The target is a Pseudomonadota protein of the group "thiol-disulfide isomerase and thioredoxins", possibly a single domain of it.

Target sequence: MKRIFISIGILLMSLSAQAAQLDLTSYKGQVVYVDFWASWCGPCRASFPWMQLMHQKYQQKGLTIIAVNVDQEADLAAEFLSKYHPEFNIAYDPDGQLAQEYGVSAMPTSFLIDRNGNIKVTHKGFHKNKVDDYEREIQQLLSE

Starting minibinder: DMTVEEMLREIARALNILERNLDQMTFAEASRLLRRIRKLLKEIKKSGEDPERYERLYKRYERAFARFMKRFQAHA

The predicted pose of the binder on its target:
Amino acid sequence: MKRIFISIGILLMSLSAQAAQLDLTSYKGQVVYVDFWASWCGPCRASFPWMQLMHQKYQQKGLTIIAVNVDQEADLAAEFLSKYHPEFNIAYDPDGQLAQEYGVSAMPTSFLIDRNGNIKVTHKGFHKNKVDDYEREIQQLLSE
Amino acid sequence: DMTVEEMLREIARALNILERNLDQMTFAEASRLLRRIRKLLKEIKKSGEDPERYERLYKRYERAFARFMKRFQAHA
């Protein structure tokens, strides 16, 4: 483990956070949409209804959506989630390990991952006027 | 395991790092420091000890967190 993690995050993670581990190898064969979000992030609220629609339209065609929360405590996420009732997967990254692995530099950031586990598209921010383009990217990877 | 004085010093040290370096830190680095500060502040609050230093450090934490949010929120 890296020295940075040992000094701050790794010790704390070993005490509590099984839910912070995201294992994408279990999703091989599916198209995976990973969205990094925080409760303090206004634009992140705009993406949740759209992700719910994508989940409903495409889950049976092989789409998995994972919304990775980066709030420092899960309680901060709970109020947000109580308003949207998402049916897609929620993961927790309170120590920033997944955000670091994915090179996340802004909220929200999303990644579209093909059936082989390769990141094919990265979106920084969420723009309502681009949602049709976002959906076409999903459809293209699902067809492959 | 940690005394309140040790916690206060650790919070101050982490805040110094954030105040000086936020623009050069990754999201994960800044988030981990903020998470650590928040955890220690909660422990000190529970103890009721040294409320004057607690309040000063808490205000510094709030300012650092506001800068963190501004830096890492993407434009809509």
């Amino acid at each position: 483990m890296k020295r940075i993690f040992i000094s701050i995050g790794i010790l704390l993670m070993s005490l509590s956070a099984q839910a912070a581990q995201l294992d994408l190898t279990s999703y091989k064969g599916q198209v995976v949409y990973v969205d990094f979000w925080a409760s303090w992030c206004g634009p992140c609220r705009a993406s949740f209804p759209w992700m719910q629609l994508m989940h409903q339209k495409y889950q049976q065609k092989g789409l998995t959506i994972i919304a990775v929360n980066v709030d420092q405590e899960a309680d901060l996420a709970a109020e947000f989630l109580s308003k949207y009732h998402p049916e897609f997967n929620i993961a927790y990254d309170p120590d920033g390990q997944l955000a670091q692995e994915y090179g996340v530099s802004a909220m929200p950031t999303s990644f579209l991952i093909d059936r082989n586990g390769n990141i094919k598209v990265t979106h920084k921010g969420f723009h309502k006027n681009k949602v049709d383009d976002y959906e076409r990217e999903i459809q293209q990877l699902l067809s492959e | 395991d940690m005394t309140v004085e040790e916690m206060l010093r650790e919070i101050a040290r982490a805040l110094n790092i954030l105040e000086r370096n936020l623009d050069q830190m990754t999201f994960a680095e800044a988030s981990r420091l903020l998470r650590r500060i928040r955890k220690l502040l909660k422990e000190i609050k529970k103890s009721g000890e040294d409320p004057e230093r607690y309040e000063r450090l808490y205000k510094r934490y709030e300012r650092a967190f506001a800068r963190f949010m501004k830096r890492f929120q993407a434009h809509a």

All structures and outcomes here come from comparing computed models, and none is measured.

Round 1 makes the replacement F72->N in the binder's third helix. The change is predicted to decrease affinity sharply. F72 hydrogen bonds to target M107, backbone to backbone, whereas the N72 variant cannot be placed on the target with confidence. Asparagine has the same backbone groups, so the large nonpolar ring probably matters in some way that bond does not reveal.

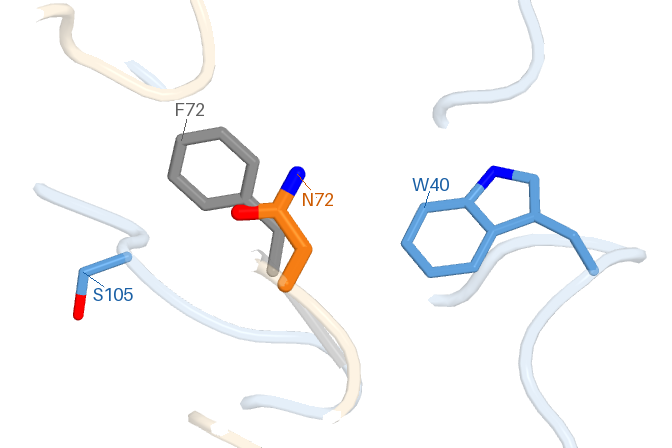
F72->N laid onto the incumbent's pose near target W40 and S105, with the old side chain gray, the new one orange and target residues blue. The close-ups each come from a single predicted structure, whose polar contacts are dashed; the discussion ignores those that don't recur across predictions.

Round 2 tries R32->W in the second helix. What this does, in the model, is greatly reduce binding. R32 lies against target D95 and hydrogen bonds to its backbone and to target Q100. W32 holds no lasting contact, and a new hydrogen bond from binder R35 to the target's P94 backbone does not compensate. This polar patch seems to suit a flexible hydrogen bond donor better than a bulky ring.

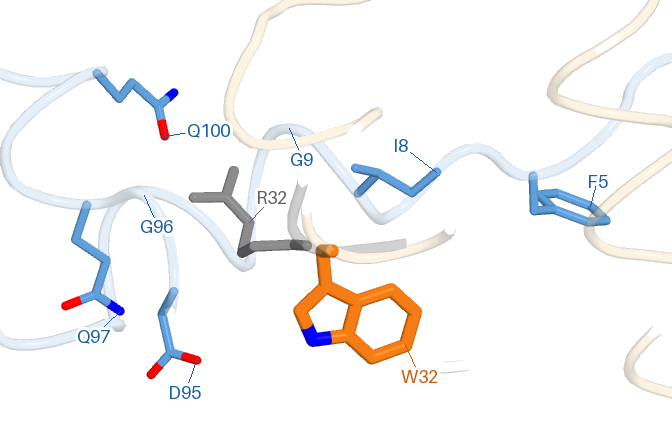
R32->W with target D95, G96, Q97 and Q100.

In round 3, incorporating M69->R in the third helix is expected to boost affinity. Both side chains rest against target W40, so the contacts do not explain the gain. Arginine may pair its positive charge favorably with the aromatic ring. The R69 variant becomes the incumbent.

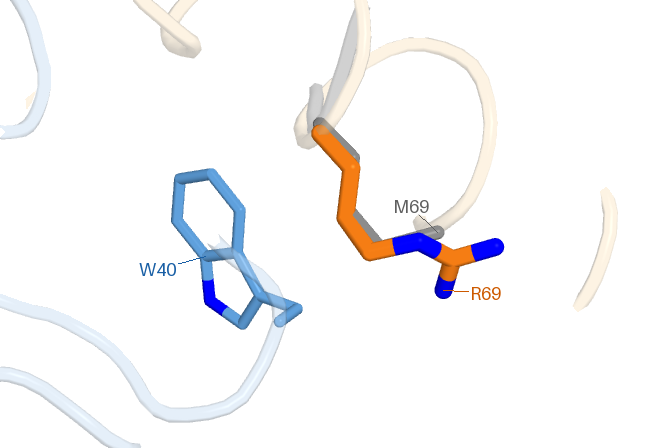
M69->R beside target W40.

Round 4 combines A74->L and A76->S in the binder's tail. Bearing these, the binder is predicted to bind less strongly. L74 keeps the backbone hydrogen bond to target M107 and adds packing against target A106, M107 and K124. Residue 76 only grazes the target in either form, and binder Q73 gains contact with target C41. The added contacts do not account for the loss, and neither replacement can be blamed alone.

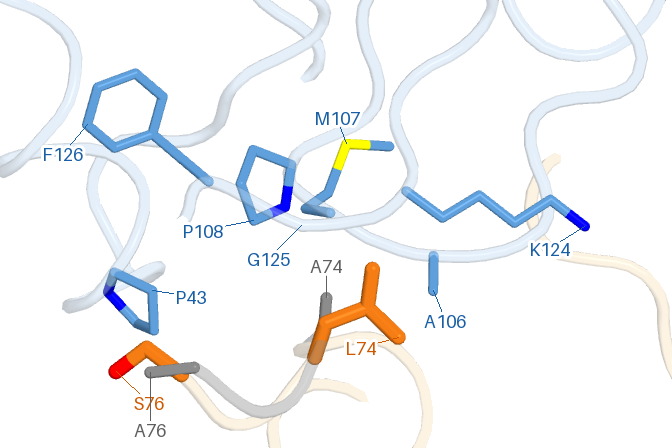
A74->L and A76->S with target P43, A106, M107, K124 and F126.

Round 5 tests I17->V in the first helix. The modelled effect on target engagement is about nil. Neither residue makes sustained contact with the target, so trimming a methyl group here plausibly matters little. The incumbent keeps I17.

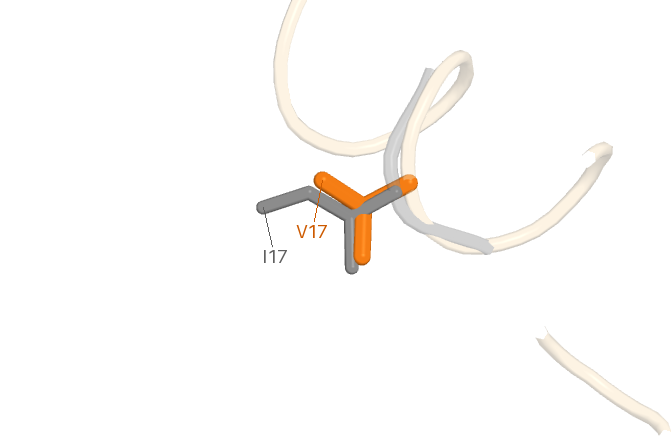
I17->V, with no target residue close enough to draw.

Round 6 pairs F27->Y with R35->P in the second helix. Together they decrease predicted affinity steeply. In the incumbent, F27 sits against the target's nonpolar V70, A99 and M107, while R35 lies along target Q72 and P94, hydrogen bonds to the Q72 backbone and forms a salt bridge with target D95. The variant has no reliable bound position. A hydroxyl in a greasy site or a proline within a helix could each be responsible.

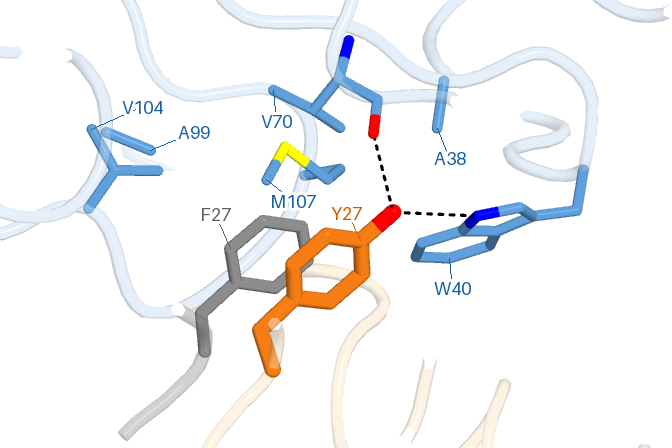
F27->Y with target W40, V70, A99, V104 and M107.

Round 7 makes R32->E, and what that does is reduce computed binding by a wide margin. The hydrogen bonds to the target's D95 backbone and Q100 disappear, as does the one from binder S31 to target Q72. Glutamate cannot donate to a backbone carbonyl, and its charge is probably unwelcome near D95.

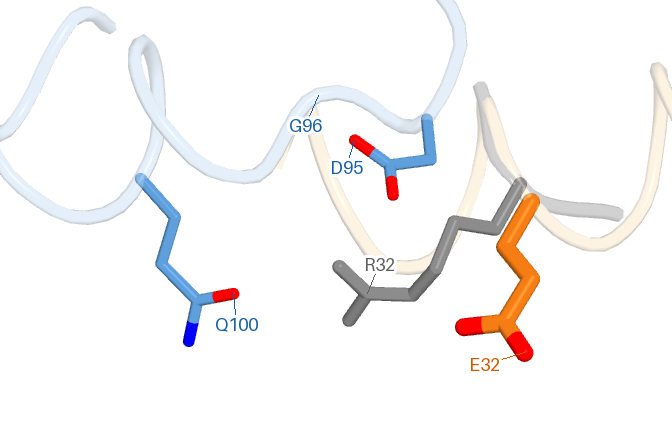
R32->E with target D95, G96 and Q100.

In round 8, incorporating R32->I and R69->Q is expected to lower affinity. I32 touches target D95 but cannot reproduce arginine's hydrogen bonds, and binder S31 again loses its bond to target Q72. Q69 stays against target W40, without a positive charge. Either replacement could contribute to the decline.

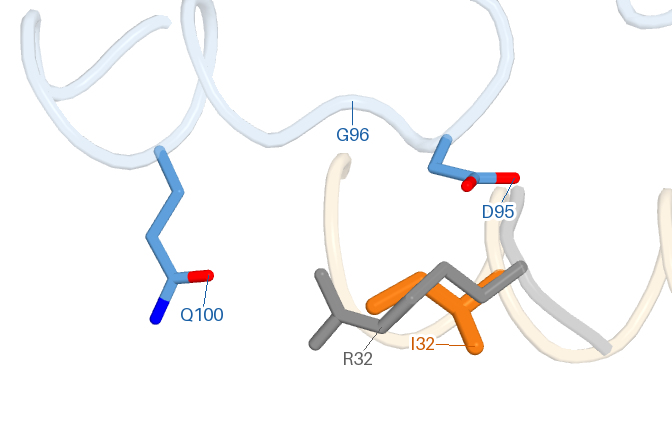
R32->I with target D95, G96 and Q100.

Round 9 tries F72->M. With this replacement, the binder is predicted to bind far less strongly. M72 retains the backbone bond to target M107 and adds contact with target W40, but the second helix loses its hydrogen bonds from S31 to target Q72 and from R32 to the target's D95 backbone. Being nonpolar is apparently not enough here, and the ring may help seat the binder as a whole.

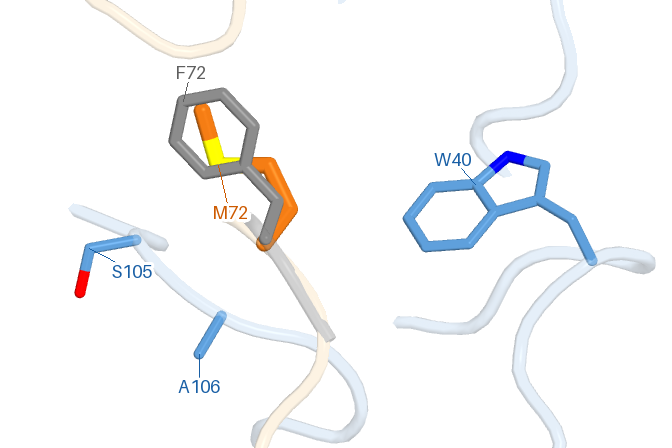
F72->M with target W40, S105 and A106.

Round 10 tests F65->R in the third helix. The modelled effect on target engagement is an improvement. F65 leans on target W40, whereas R65 has no persistent partner, and binder R35 loses its hydrogen bond to the target's Q72 backbone. These losses leave the gain unexplained, although a positive charge may suit the neighborhood of target E73. The variant, with R65 and R69, becomes the incumbent.

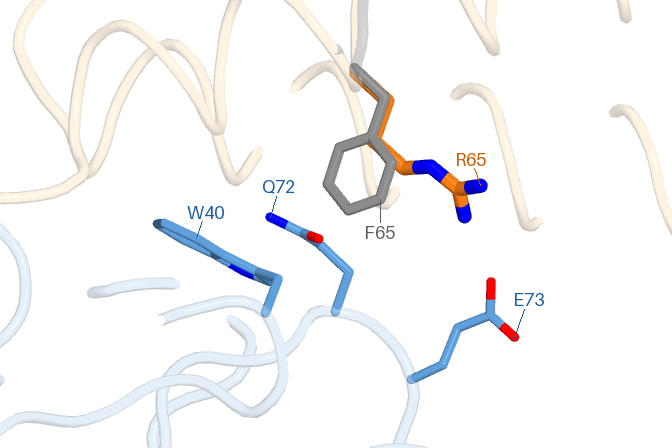
F65->R with target W40, Q72 and E73.

Round 11 combines R32->M and R38->K in the second helix. The pair is predicted to decrease affinity greatly. M32 only brushes target D95 and forms none of arginine's hydrogen bonds. K38 still touches target E73 but lacks the salt bridge R38 makes, and binder K42 loses its bridge to E73 too. Binder Y61 and R65 engage E73 instead, and binder R35 settles against D95, without making up the difference. The cost cannot be divided between the replacements.

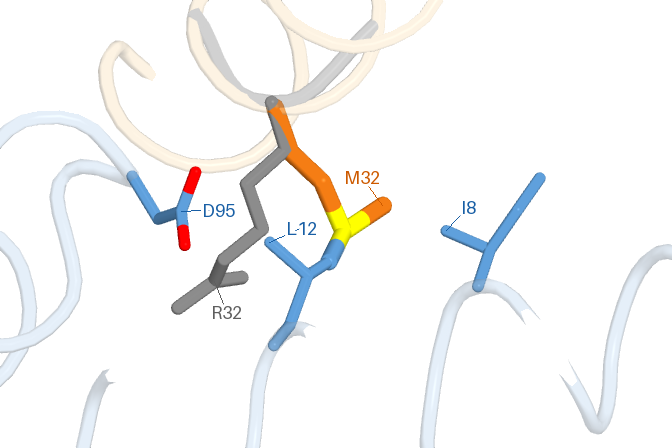
R32->M near target D95, with the incumbent laid onto the new pose.

Round 12 makes R69->K and F72->T. What they do, in the model, is severely reduce binding. K69 still meets target W40, and T72 keeps the backbone bond to target M107. As with M72, however, binder S31 and R32 lose their bonds to target Q72 and D95, and binder Q73 also leaves target P43. New contacts from binder R35 and R38 to target Q72 and L76 do not rescue it. Earlier rounds make removal of the ring a likely cause, though K69 may contribute.

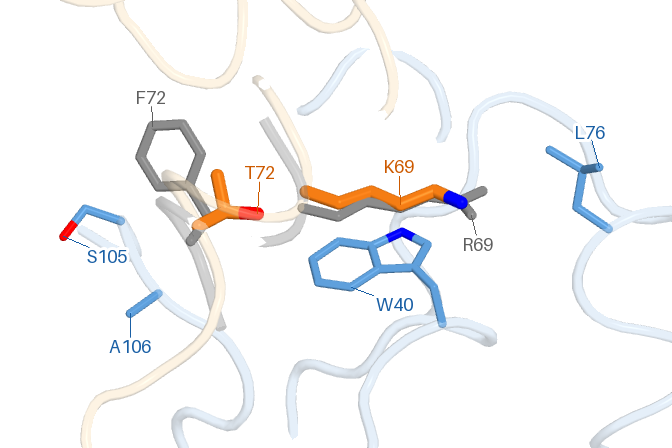
F72->T and R69->K with target W40, L76, S105 and A106.

In round 13, incorporating R32->Q is expected to reduce affinity. Q32 preserves the packing and backbone hydrogen bond at target D95 but not the bond to target Q100. At target E73, salt bridges from binder R65 and R69 replace the one from K42. The loss is milder than with tryptophan or glutamate, suggesting that glutamine does part of the job but lacks arginine's reach or charge.

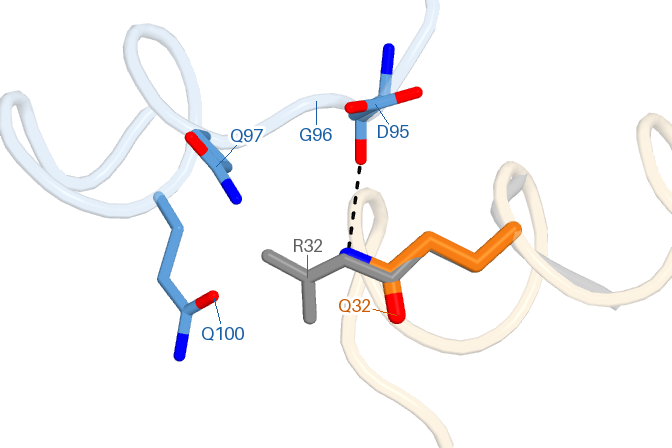
R32->Q with target D95, G96, Q97 and Q100.

Round 14 tries R69->L. Bearing it, the binder is predicted to bind much less strongly. Leucine lies against target W40 just as arginine does, so the contacts give no explanation. Since methionine also fares worse than arginine, the position seems to need more than a nonpolar surface.

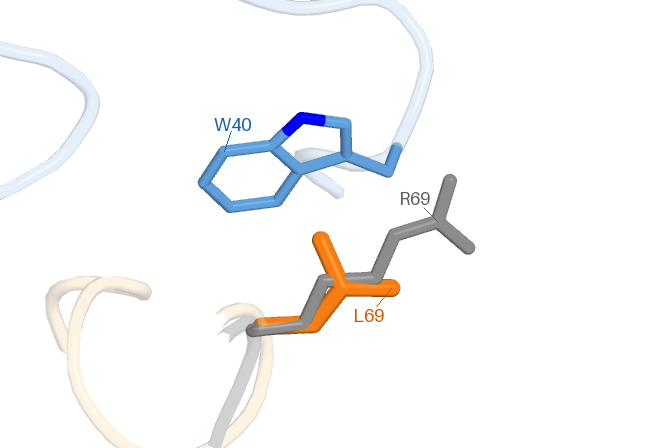
R69->L beside target W40, with the incumbent laid onto the new pose.

Round 15 pairs F27->L with R38->E. The modelled effect on target engagement is a large drop. L27 only skims target G96, A99, V104 and M107, losing phenylalanine's firm packing, while E38 puts a negative charge beside target E73 in place of a salt bridge. The binder shifts, and its R32 bond to the target's D95 backbone and K42 bridge to E73 both go. A poorly filled site and charge repulsion are each plausible causes.

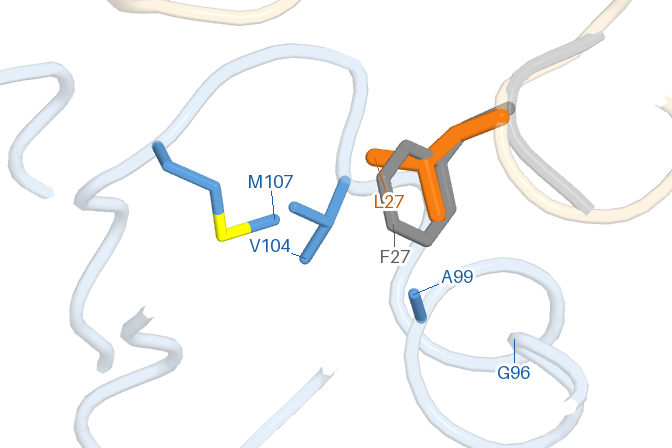
F27->L with target G96, A99, V104 and M107, and the incumbent laid onto the new pose.

Round 16 combines R35->Y in the second helix with A76->P at the binder's end. The pair increases predicted affinity. Y35 gives up the salt bridge with target D95 and rests against target Q72, P94 and D95, a surface that may suit a flat ring. P76, like alanine, scarcely reaches target H127. Binder Y61 gains a hydrogen bond and R65 a salt bridge with target E73, while binder A28 leaves target G96 and R32 leaves D95. Neither replacement is tested alone, so the credit stays with the pair, and both pass into the new incumbent.

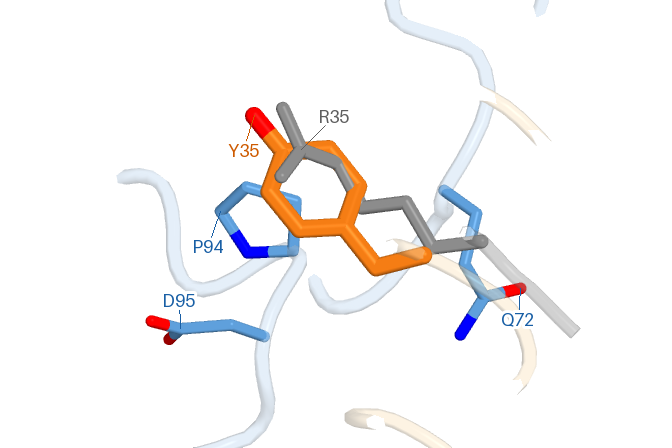
R35->Y with target Q72, P94 and D95.

The best design overall carries R35->Y, F65->R, M69->R and A76->P. It has a confidently modelled interface and is predicted to bind far better than the start.

Final sequence: DMTVEEMLREIARALNILERNLDQMTFAEASRLLYRIRKLLKEIKKSGEDPERYERLYKRYERARARFRKRFQAHP

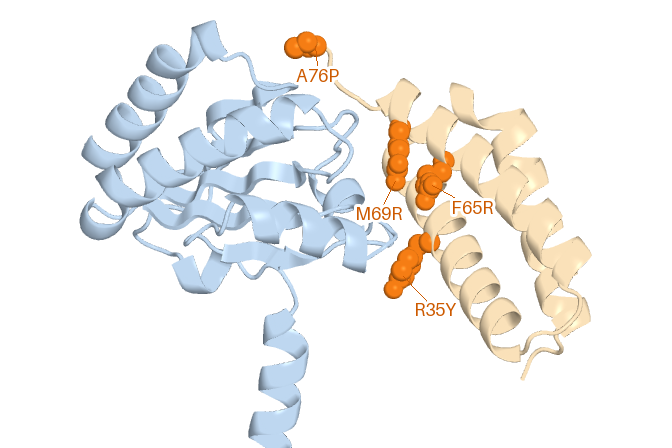
The final complex, with the target pale blue, the binder pale orange and the side chains that differ from the start as orange spheres.

Against this target, the predictions favor an interface carried by the binder's second and third helices and its tail. On the second helix, they favor arginine at 32, reaching target Q100, over every alternative tried. They also favor F27 against target V70, A99 and M107, Y35 across target Q72, P94 and D95, and R38 beside target E73, though these positions are only changed in pairs. Binder A28 and L34 add packing on target Q100 and Q72.

On the third helix, the models prefer arginine at 65, which ends up sharing target E73 with binder Y61, and arginine at 69 against target W40. Position 72 appears to need its phenylalanine ring, even though its visible link to target M107, like that of binder A74, runs through the backbone.

The predictions disfavor acidic side chains facing target D95 or E73, nonpolar ones at binder 32 or 69, and smaller or nonaromatic ones at 72. Proline within the second helix and a bulkier residue at 74 also warrant caution, although each appears only alongside another replacement.